Mutating an antibody Fv against a DUF2218 protein

The target, a DUF2218 domain-containing protein from Tardiphaga sp.: METPQAHTTRAVIKTAHGSRYLQQLCKHWSHKFETTFDLYEGRVILTIGDVNLSARPDHLVVQLNARTAQDLQTLREVLISHVDRFAFRETLLYDWDL

The starting Fv: VH: EVQLVESGGGLIQPGGSLRLSCAASGLTVSNNLMSWVRQAPGKGLEWVSVIRVNGRTYYADSVKGRFTISRDNSKNTLYLQMNSLRAEDTAVYYCARTEIDSSSWGQGTLVTVSS VL: DIQMTQSPSSLSASVGDRVTITCQASQDIYHYLNWYQQKPGKAPKLLIYDATNLATGVPSRFSGSGSGTDFTFTISSLQPEDIATYYCQQYYNFPLTFGQGTRLEIK

Structure prediction before any mutation:
Amino acid sequence: METPQAHTTRAVIKTAHGSRYLQQLCKHWSHKFETTFDLYEGRVILTIGDVNLSARPDHLVVQLNARTAQDLQTLREVLISHVDRFAFRETLLYDWDL
Amino acid sequence: EVQLVESGGGLIQPGGSLRLSCAASGLTVSNNLMSWVRQAPGKGLEWVSVIRVNGRTYYADSVKGRFTISRDNSKNTLYLQMNSLRAEDTAVYYCARTEIDSSSWGQGTLVTVSS
Amino acid sequence: DIQMTQSPSSLSASVGDRVTITCQASQDIYHYLNWYQQKPGKAPKLLIYDATNLATGVPSRFSGSGSGTDFTFTISSLQPEDIATYYCQQYYNFPLTFGQGTRLEIK
Repeated sequence: METPQAHTTRAVIKTAHGSRYLQQLCKHWSHKFETTFDLYEGRVILTIGDVNLSARPDHLVVQLNARTAQDLQTLREVLISHVDRFAFRETLLYDWDL
Repeated sequence: EVQLVESGGGLIQPGGSLRLSCAASGLTVSNNLMSWVRQAPGKGLEWVSVIRVNGRTYYADSVKGRFTISRDNSKNTLYLQMNSLRAEDTAVYYCARTEIDSSSWGQGTLVTVSS
Repeated sequence: DIQMTQSPSSLSASVGDRVTITCQASQDIYHYLNWYQQKPGKAPKLLIYDATNLATGVPSRFSGSGSGTDFTFTISSLQPEDIATYYCQQYYNFPLTFGQGTRLEIK
């Protein structure tokens, strides 16, 4: 029986390359974590929480879920650092709702 | 190593039905975006259908209502059920998986619809 | 549906030539464009993804450029093994659509 994820946040990232970043991130993490994805959506289950991504033509939506606020903060930092590495030709603005 | 092997093609009369199969190894069908793409003899590529990881399905307008894409996760196999076949459905049918920086395709199976 | 128009429909070139193929989308597709190569009797092979990126194992003589509605595929120095038909394909929206193809021959 899995423990419910009590802490969440969501970001919208304006970009024309959302599908590319989603797939690059998911493929990178699939070597170590349970990962499912296609051209338009992805889910990765890390030890500190999970990441859900949805690619729209002009933006990437990211939702993070964690058991604790500290894990959520860590997951946010980990996500940003990884996506920014794939987005080496542009600066991404992460519009977090919390 | 990824392999996709199509089967089930053949000669069928207009109005008939046929089910294509795509047996996969080296990848898990339910964890991938899986497509059917066809190519009429001497013609270009035409996307036919896709099933997404979340199970949603999409079809080209030319086949909507007649074709159904599905998968059997226990057999790691993708299917295309083709009903109400027409002469213009004659083509080599490819099973394909597309990732960001690579794609995997089967060898194709020929479907001929002729009266 | 998004229509993809390739130009030219066919061309002949000599080994060593620079070859350029263009693809125009009927609406803005951002960078949601792939280029495929299909050799006679074979299944297609992905060469370029996200409009500009080389697929795994693809020689550097192949390149792609463009965004929005206008895209270009280039072979910098044509080799004999490049005899094929080339297709652009958009994956911005369903239904997914291919260009009509460009048949490339060696003089």

The site spans the target's helical residues S19, R20, Q23 and K27, strand residues T35 to F37 and E41, and loop residues A16, H17, D38 to Y40, P57 and D58. Numbering is sequential along each chain. Every structure and every verdict on binding here comes from computation, not measurement. Each mutant is made from and compared with the incumbent, the best design so far.

1. What does light-chain Y91L+Y92R do? In CDR-L3, Y91 rests on target L39 and hydrogen-bonds through its backbone to target Y40, while Y92 lies against target P57. The pair is expected to help, and the mutant becomes the incumbent. L91 keeps the backbone bond but loses the L39 packing, and R92 still meets P57. Neither position seems to need a ring, though the contacts do not explain the gain.

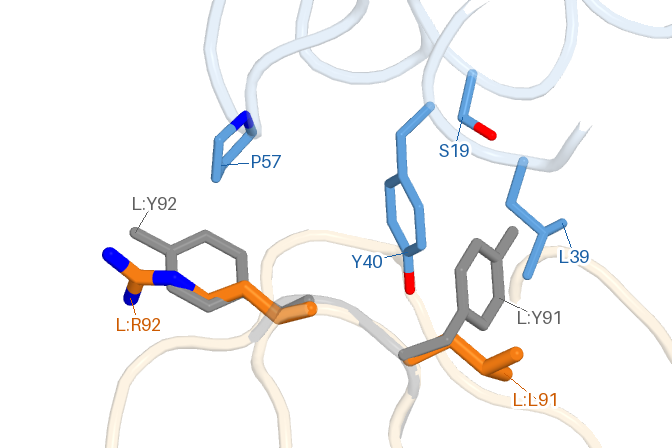
Light-chain Y91L+Y92R near target L39, Y40 and P57, with old side chains gray, new ones orange and target residues blue. Throughout, dashed lines are the polar contacts of just the one model drawn; a bond that most other predictions lack is treated as absent in the text.

2. How does heavy-chain I100V with light-chain R92Y fare? I100, in CDR-H3, leans on target R20 and Q23, with a backbone hydrogen bond to Q23; R92 touches target P57. The mutant is predicted to bind far more weakly. No reliable pose emerges, so the trimming of I100 and the return to tyrosine cannot be judged separately.

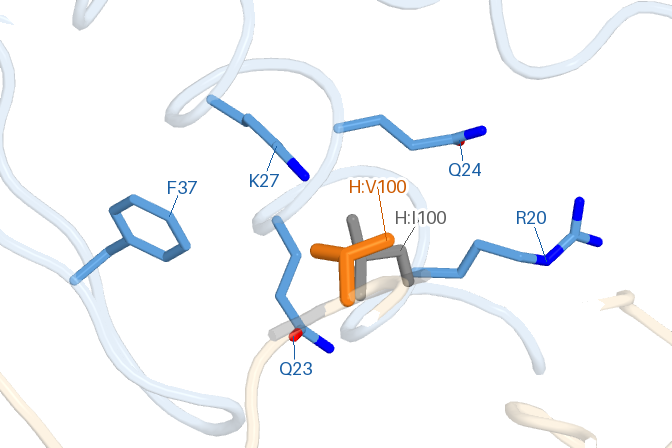
Heavy-chain I100V beside target R20, Q23 and K27.

3. What follows from light-chain Y32H+R92Y? Y32, in CDR-L1, contacts target S19 and P57 and hydrogen-bonds to the backbone of target R56; R92 also meets P57. The predicted effect is strongly negative, and the Fv cannot be placed with confidence. Altering two neighbors of the same proline may unsettle that edge of the site.

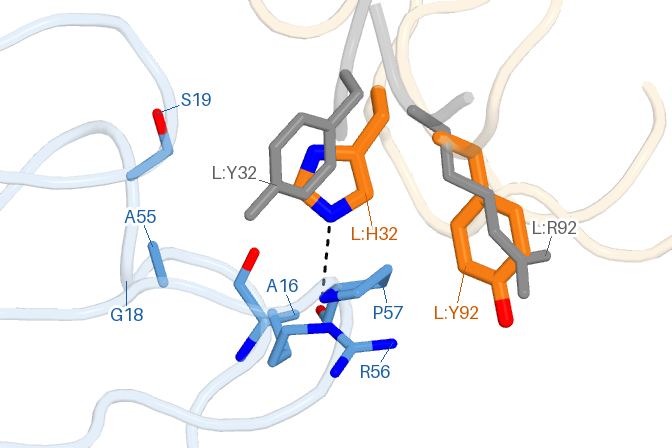
Light-chain Y32H+R92Y around target S19, R56 and P57.

4. What if heavy-chain I100V is paired with light-chain Y32H? I100 sits against target R20 and Q23, and Y32 reaches target S19, R56 and P57. This is a much poorer predicted binder, again lacking a dependable pose. R92 is intact, so its loss cannot explain every setback so far. Shrinking both side chains may leave too little contact in this background.

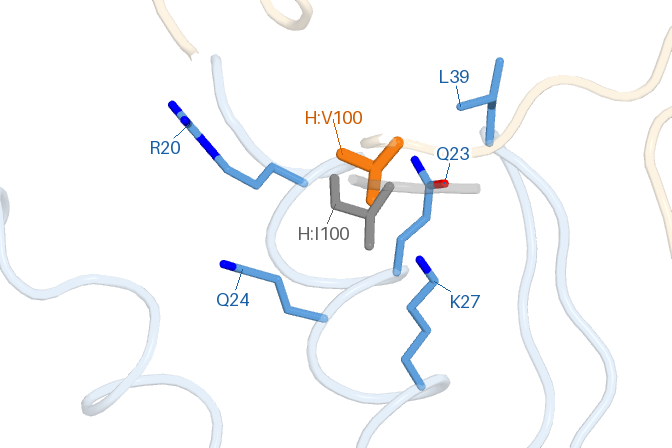
Heavy-chain I100V near target R20, Q23 and L39.

5. What comes of heavy-chain E99L+I100V with light-chain F94P? E99 forms a salt bridge with target K27, I100 contacts target R20 and Q23, and F94 lies on target Y40. The combination is expected to enhance affinity and is carried forward. L99 gives up the salt bridge to pack against target F37. V100 keeps the earlier contacts and adds target S19 and L39, and heavy-chain D101 gains a hydrogen bond to Q23. P94 only grazes Y40, and light-chain D50 stops packing against R20. CDR-H3 plausibly settles better onto the nonpolar F37 and L39 patch, although no single mutation can be credited.

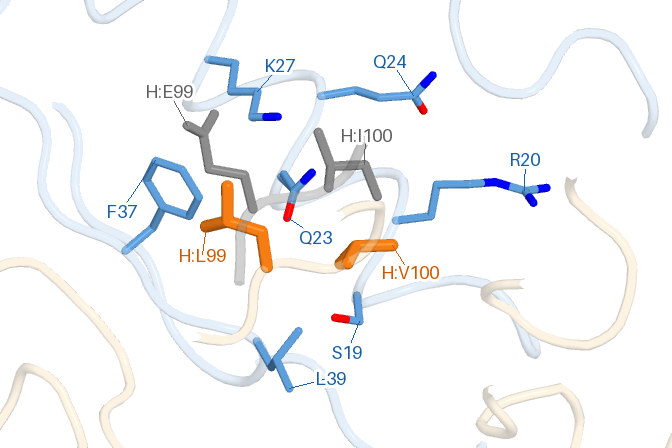
Heavy-chain E99L+I100V among target S19, R20, Q23, K27, F37 and L39.

6. Does heavy-chain N54S with light-chain Y32H help or hurt? N54, in CDR-H2, hydrogen-bonds to target E41, and Y32 now rests on target S19 and P57. The mutant is predicted to bind more tightly and takes over as incumbent. S54 bonds to E41 through both side chain and backbone, while H32 touches P57 and bonds to its backbone. Heavy-chain N31 and V53 gain contact with target T36 and E41 respectively, though heavy-chain R52 loses its salt bridge to target D38. The smaller polar residues may allow a closer fit. Like I100V, Y32H evidently can succeed or fail depending on its company.

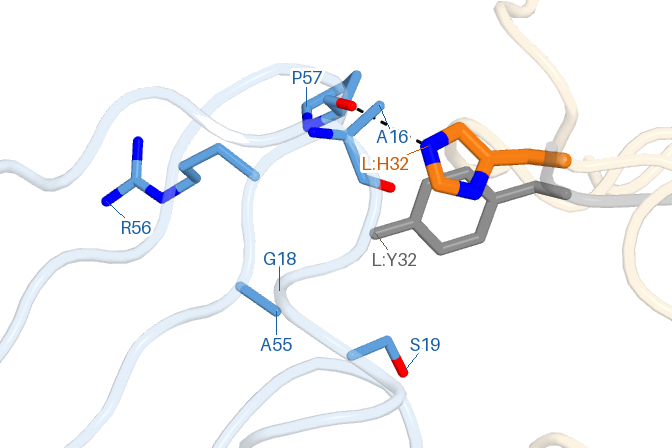
Light-chain Y32H near target S19, R56 and P57.

7. What is the effect of light-chain Y30P+R92F? Y30, in CDR-L1, covers target A16, P57 and D58, and R92 flanks P57. The pair is expected to hurt badly, and no trustworthy pose is found. Proline lacks tyrosine's broad face and restricts the backbone, while phenylalanine removes a charge; either could matter.

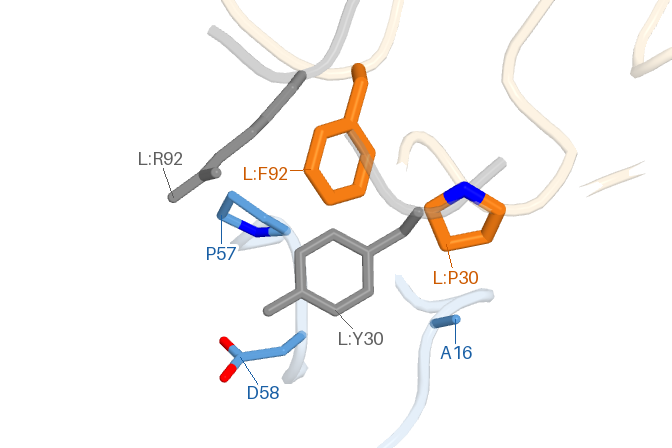
Light-chain Y30P+R92F by target A16, P57 and D58.

8. How about heavy-chain V53K+T98I with light-chain L91F? V53 nestles against target F37, D38 and E41, with a backbone bond to D38. T98 and L91 both touch target L39, and L91's backbone bonds to target Y40. Affinity is expected to drop sharply. With no credible pose, crowding is only a guess, but all three replacements are larger.

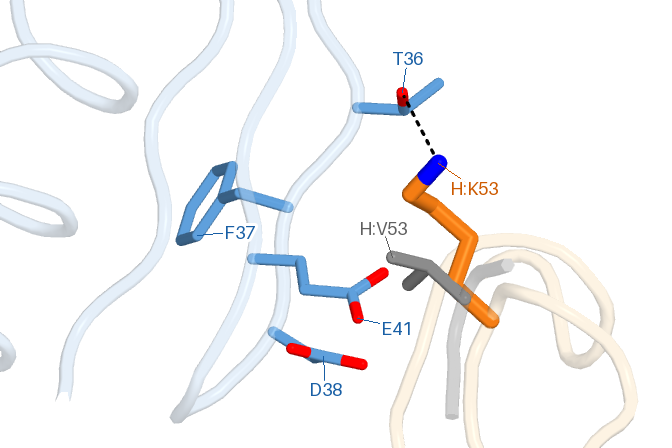
Heavy-chain V53K next to target F37, D38 and E41.

9. What happens with heavy-chain R52G+T98V? R52 lies along target Y40 and E41 and forms a salt bridge with E41, while T98 contacts target L39. The predicted effect is heavily negative, and the pose is uncertain. Glycine removes both charge and packing surface, a likely cost, but the loss of T98's hydroxyl could also contribute.

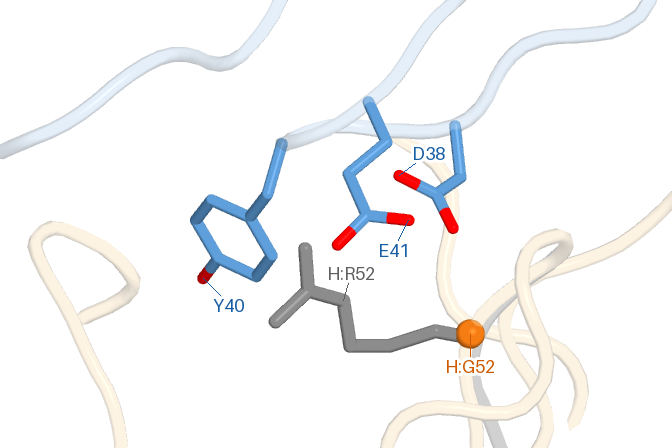
Heavy-chain R52G facing target D38, Y40 and E41.

10. Does light-chain N53S+N93G make a difference? N53, in CDR-L2, only brushes target R20, and N93, in CDR-L3, has no steady contact. The mutant is a better predicted binder and becomes the incumbent. S53 and G93 merely skim target R20 and Y40 respectively. Heavy-chain L99 regains its packing against target F37, while heavy-chain S54 loses its backbone bond to target E41. These contacts explain little; the benefit may come indirectly through loop shape.

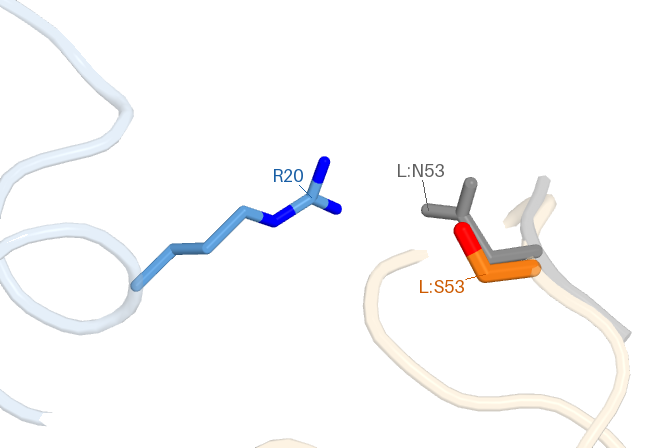
Light-chain N53S beside target R20.

11. How does heavy-chain L99Y with light-chain Y49H compare? L99 rests on target F37, and Y49, a framework residue, makes slight contact with target R20. The mutant is predicted to bind much more weakly. Y99 still meets F37, and H49 has no steady partner. Heavy-chain S54 recovers its backbone bond, but heavy-chain V100 loses target S19 and L39, and heavy-chain D101 loses its bond to target Q23. The bulkier ring may displace CDR-H3, though Y49H could share the blame.

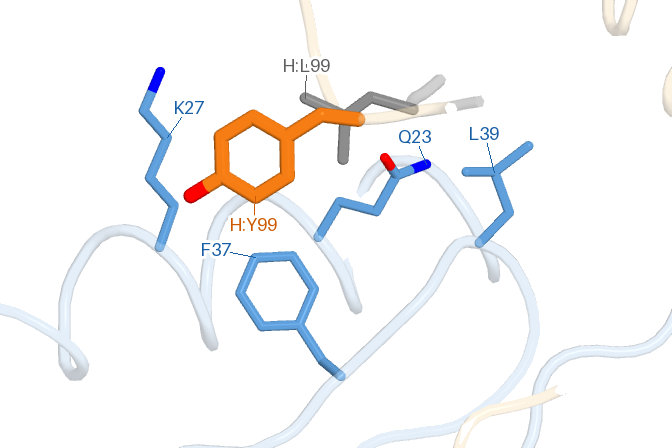
Heavy-chain L99Y near target Q23, F37 and L39.

12. What does light-chain L91R+R92Y bring? L91 touches target L39 and bonds through its backbone to target Y40, and R92 sits against target P57. The pair is expected to reduce affinity greatly, and no convincing pose results. A charge may suit the nonpolar L39 poorly. Each mutant that gives up R92 fares badly, but always alongside another mutation.

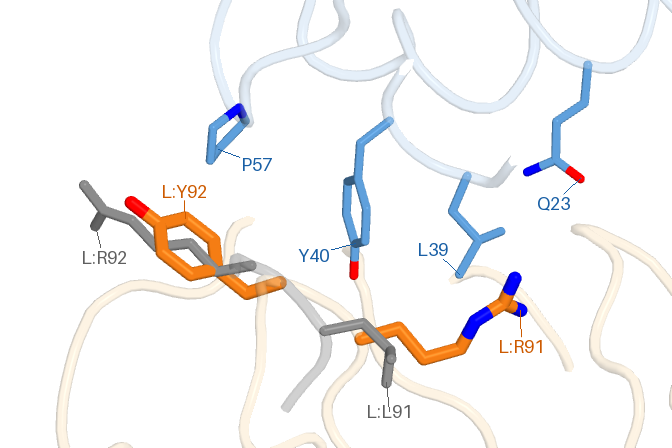
Light-chain L91R+R92Y around target L39, Y40 and P57.

13. What of heavy-chain L33K with light-chain L96F? L33, in CDR-H1, lies across target D38, L39 and Y40, while L96, in CDR-L3, scarcely reaches Y40. This is a far poorer predicted binder, with no settled pose. Lysine could in principle pair with D38, but burying its charge, or adding a ring near Y40, may cost more.

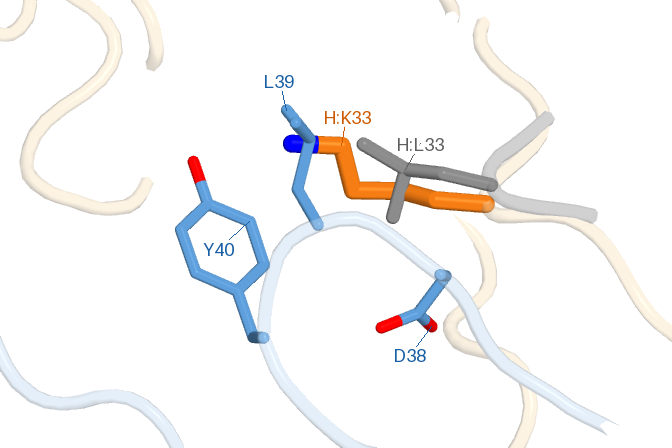
Heavy-chain L33K, laid onto the earlier design's pose, with target D38, L39 and Y40.

14. Where does heavy-chain N31F+S54G lead? N31, in CDR-H1, touches target T36 and hydrogen-bonds to the backbone of target T35 and F37; S54 bonds to target E41. The mutations are expected to hurt considerably. F31 keeps the T36 contact and G54 hardly reaches E41, with the hydrogen bonds gone at both positions. Leaving the strand's polar groups without these partners probably explains the loss.

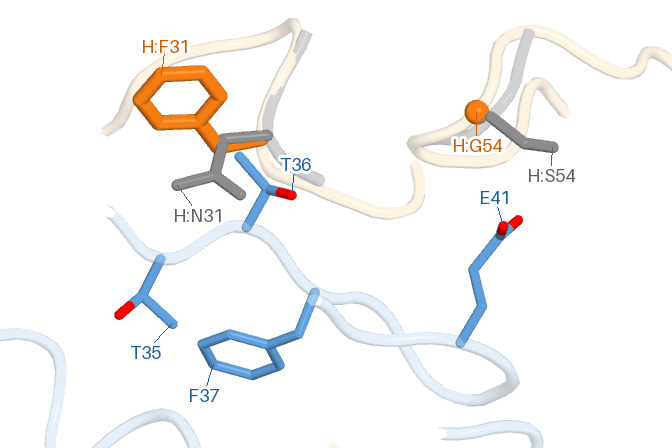
Heavy-chain N31F+S54G along target T35, T36, F37 and E41.

15. What results from heavy-chain V53K with light-chain H32W? V53 contacts target F37, D38 and E41, with a backbone bond to D38, and H32 touches target P57 and bonds to its backbone. The predicted effect is strongly negative. K53 keeps valine's contacts and adds target T36, but forms no salt bridge. W32 trades the P57 bond for one to the backbone of target A16 and spreads over target S19, L39, Y40 and P57; light-chain Y30 also gains A16. However, heavy-chain T98 and L99 lose target L39 and F37. The larger side chains may win contact at the expense of CDR-H3's fit.

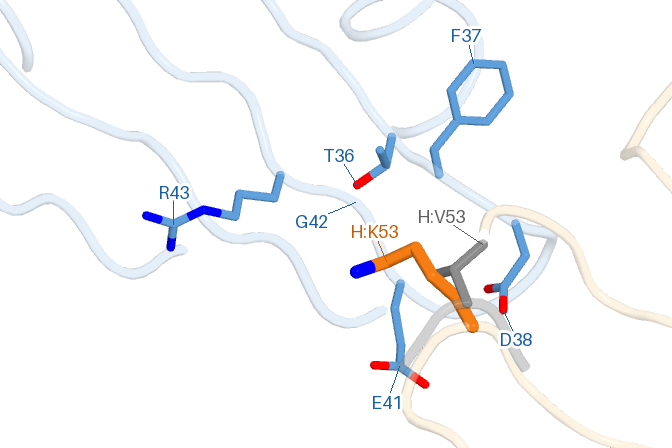
Heavy-chain V53K near target T36, F37, D38 and E41.

The best design is mutant 10, a far better predicted binder than the start, with a confidently modelled interface. It carries heavy-chain N54S+E99L+I100V and light-chain Y32H+N53S+Y91L+Y92R+N93G+F94P.

Its sequence: VH: EVQLVESGGGLIQPGGSLRLSCAASGLTVSNNLMSWVRQAPGKGLEWVSVIRVSGRTYYADSVKGRFTISRDNSKNTLYLQMNSLRAEDTAVYYCARTLVDSSSWGQGTLVTVSS VL: DIQMTQSPSSLSASVGDRVTITCQASQDIYHHLNWYQQKPGKAPKLLIYDATSLATGVPSRFSGSGSGTDFTFTISSLQPEDIATYYCQQLRGPPLTFGQGTRLEIK

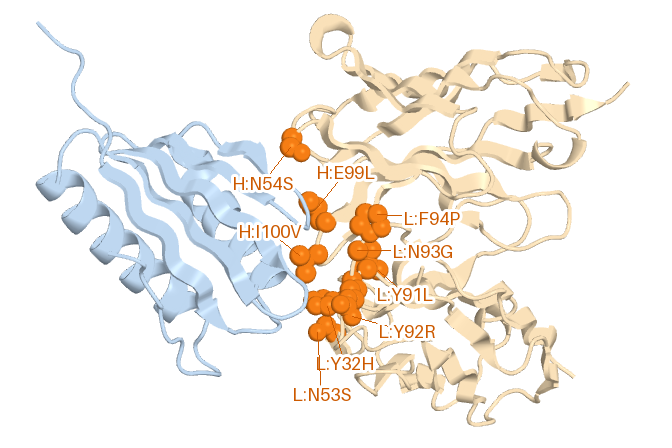
The final complex, with the target pale blue, the binder pale orange and side chains that differ from the start as orange spheres.

The predictions favor modest-sized side chains around target F37 to Y40: heavy-chain L33, V53, T98, L99 and V100, and light-chain L91. Along the strand they favor hydrogen-bonding residues, with heavy-chain N31 meeting the backbone and heavy-chain R52 and S54 holding target E41. On the helix, heavy-chain D101 bonds to target Q23 and light-chain D50 pairs with target R20, while salt bridges to target K27 appear dispensable. Light-chain Y30, H32 and R92 surround target P57, and light-chain H31 bonds to target A16 and H17.

The predictions disfavor added bulk or positive charge against the nonpolar patch, removal of E41's partners, and aromatic replacements for light-chain R92. Because every mutant combines mutations, these preferences are inferences, and a mutation that fails in one background may suit another.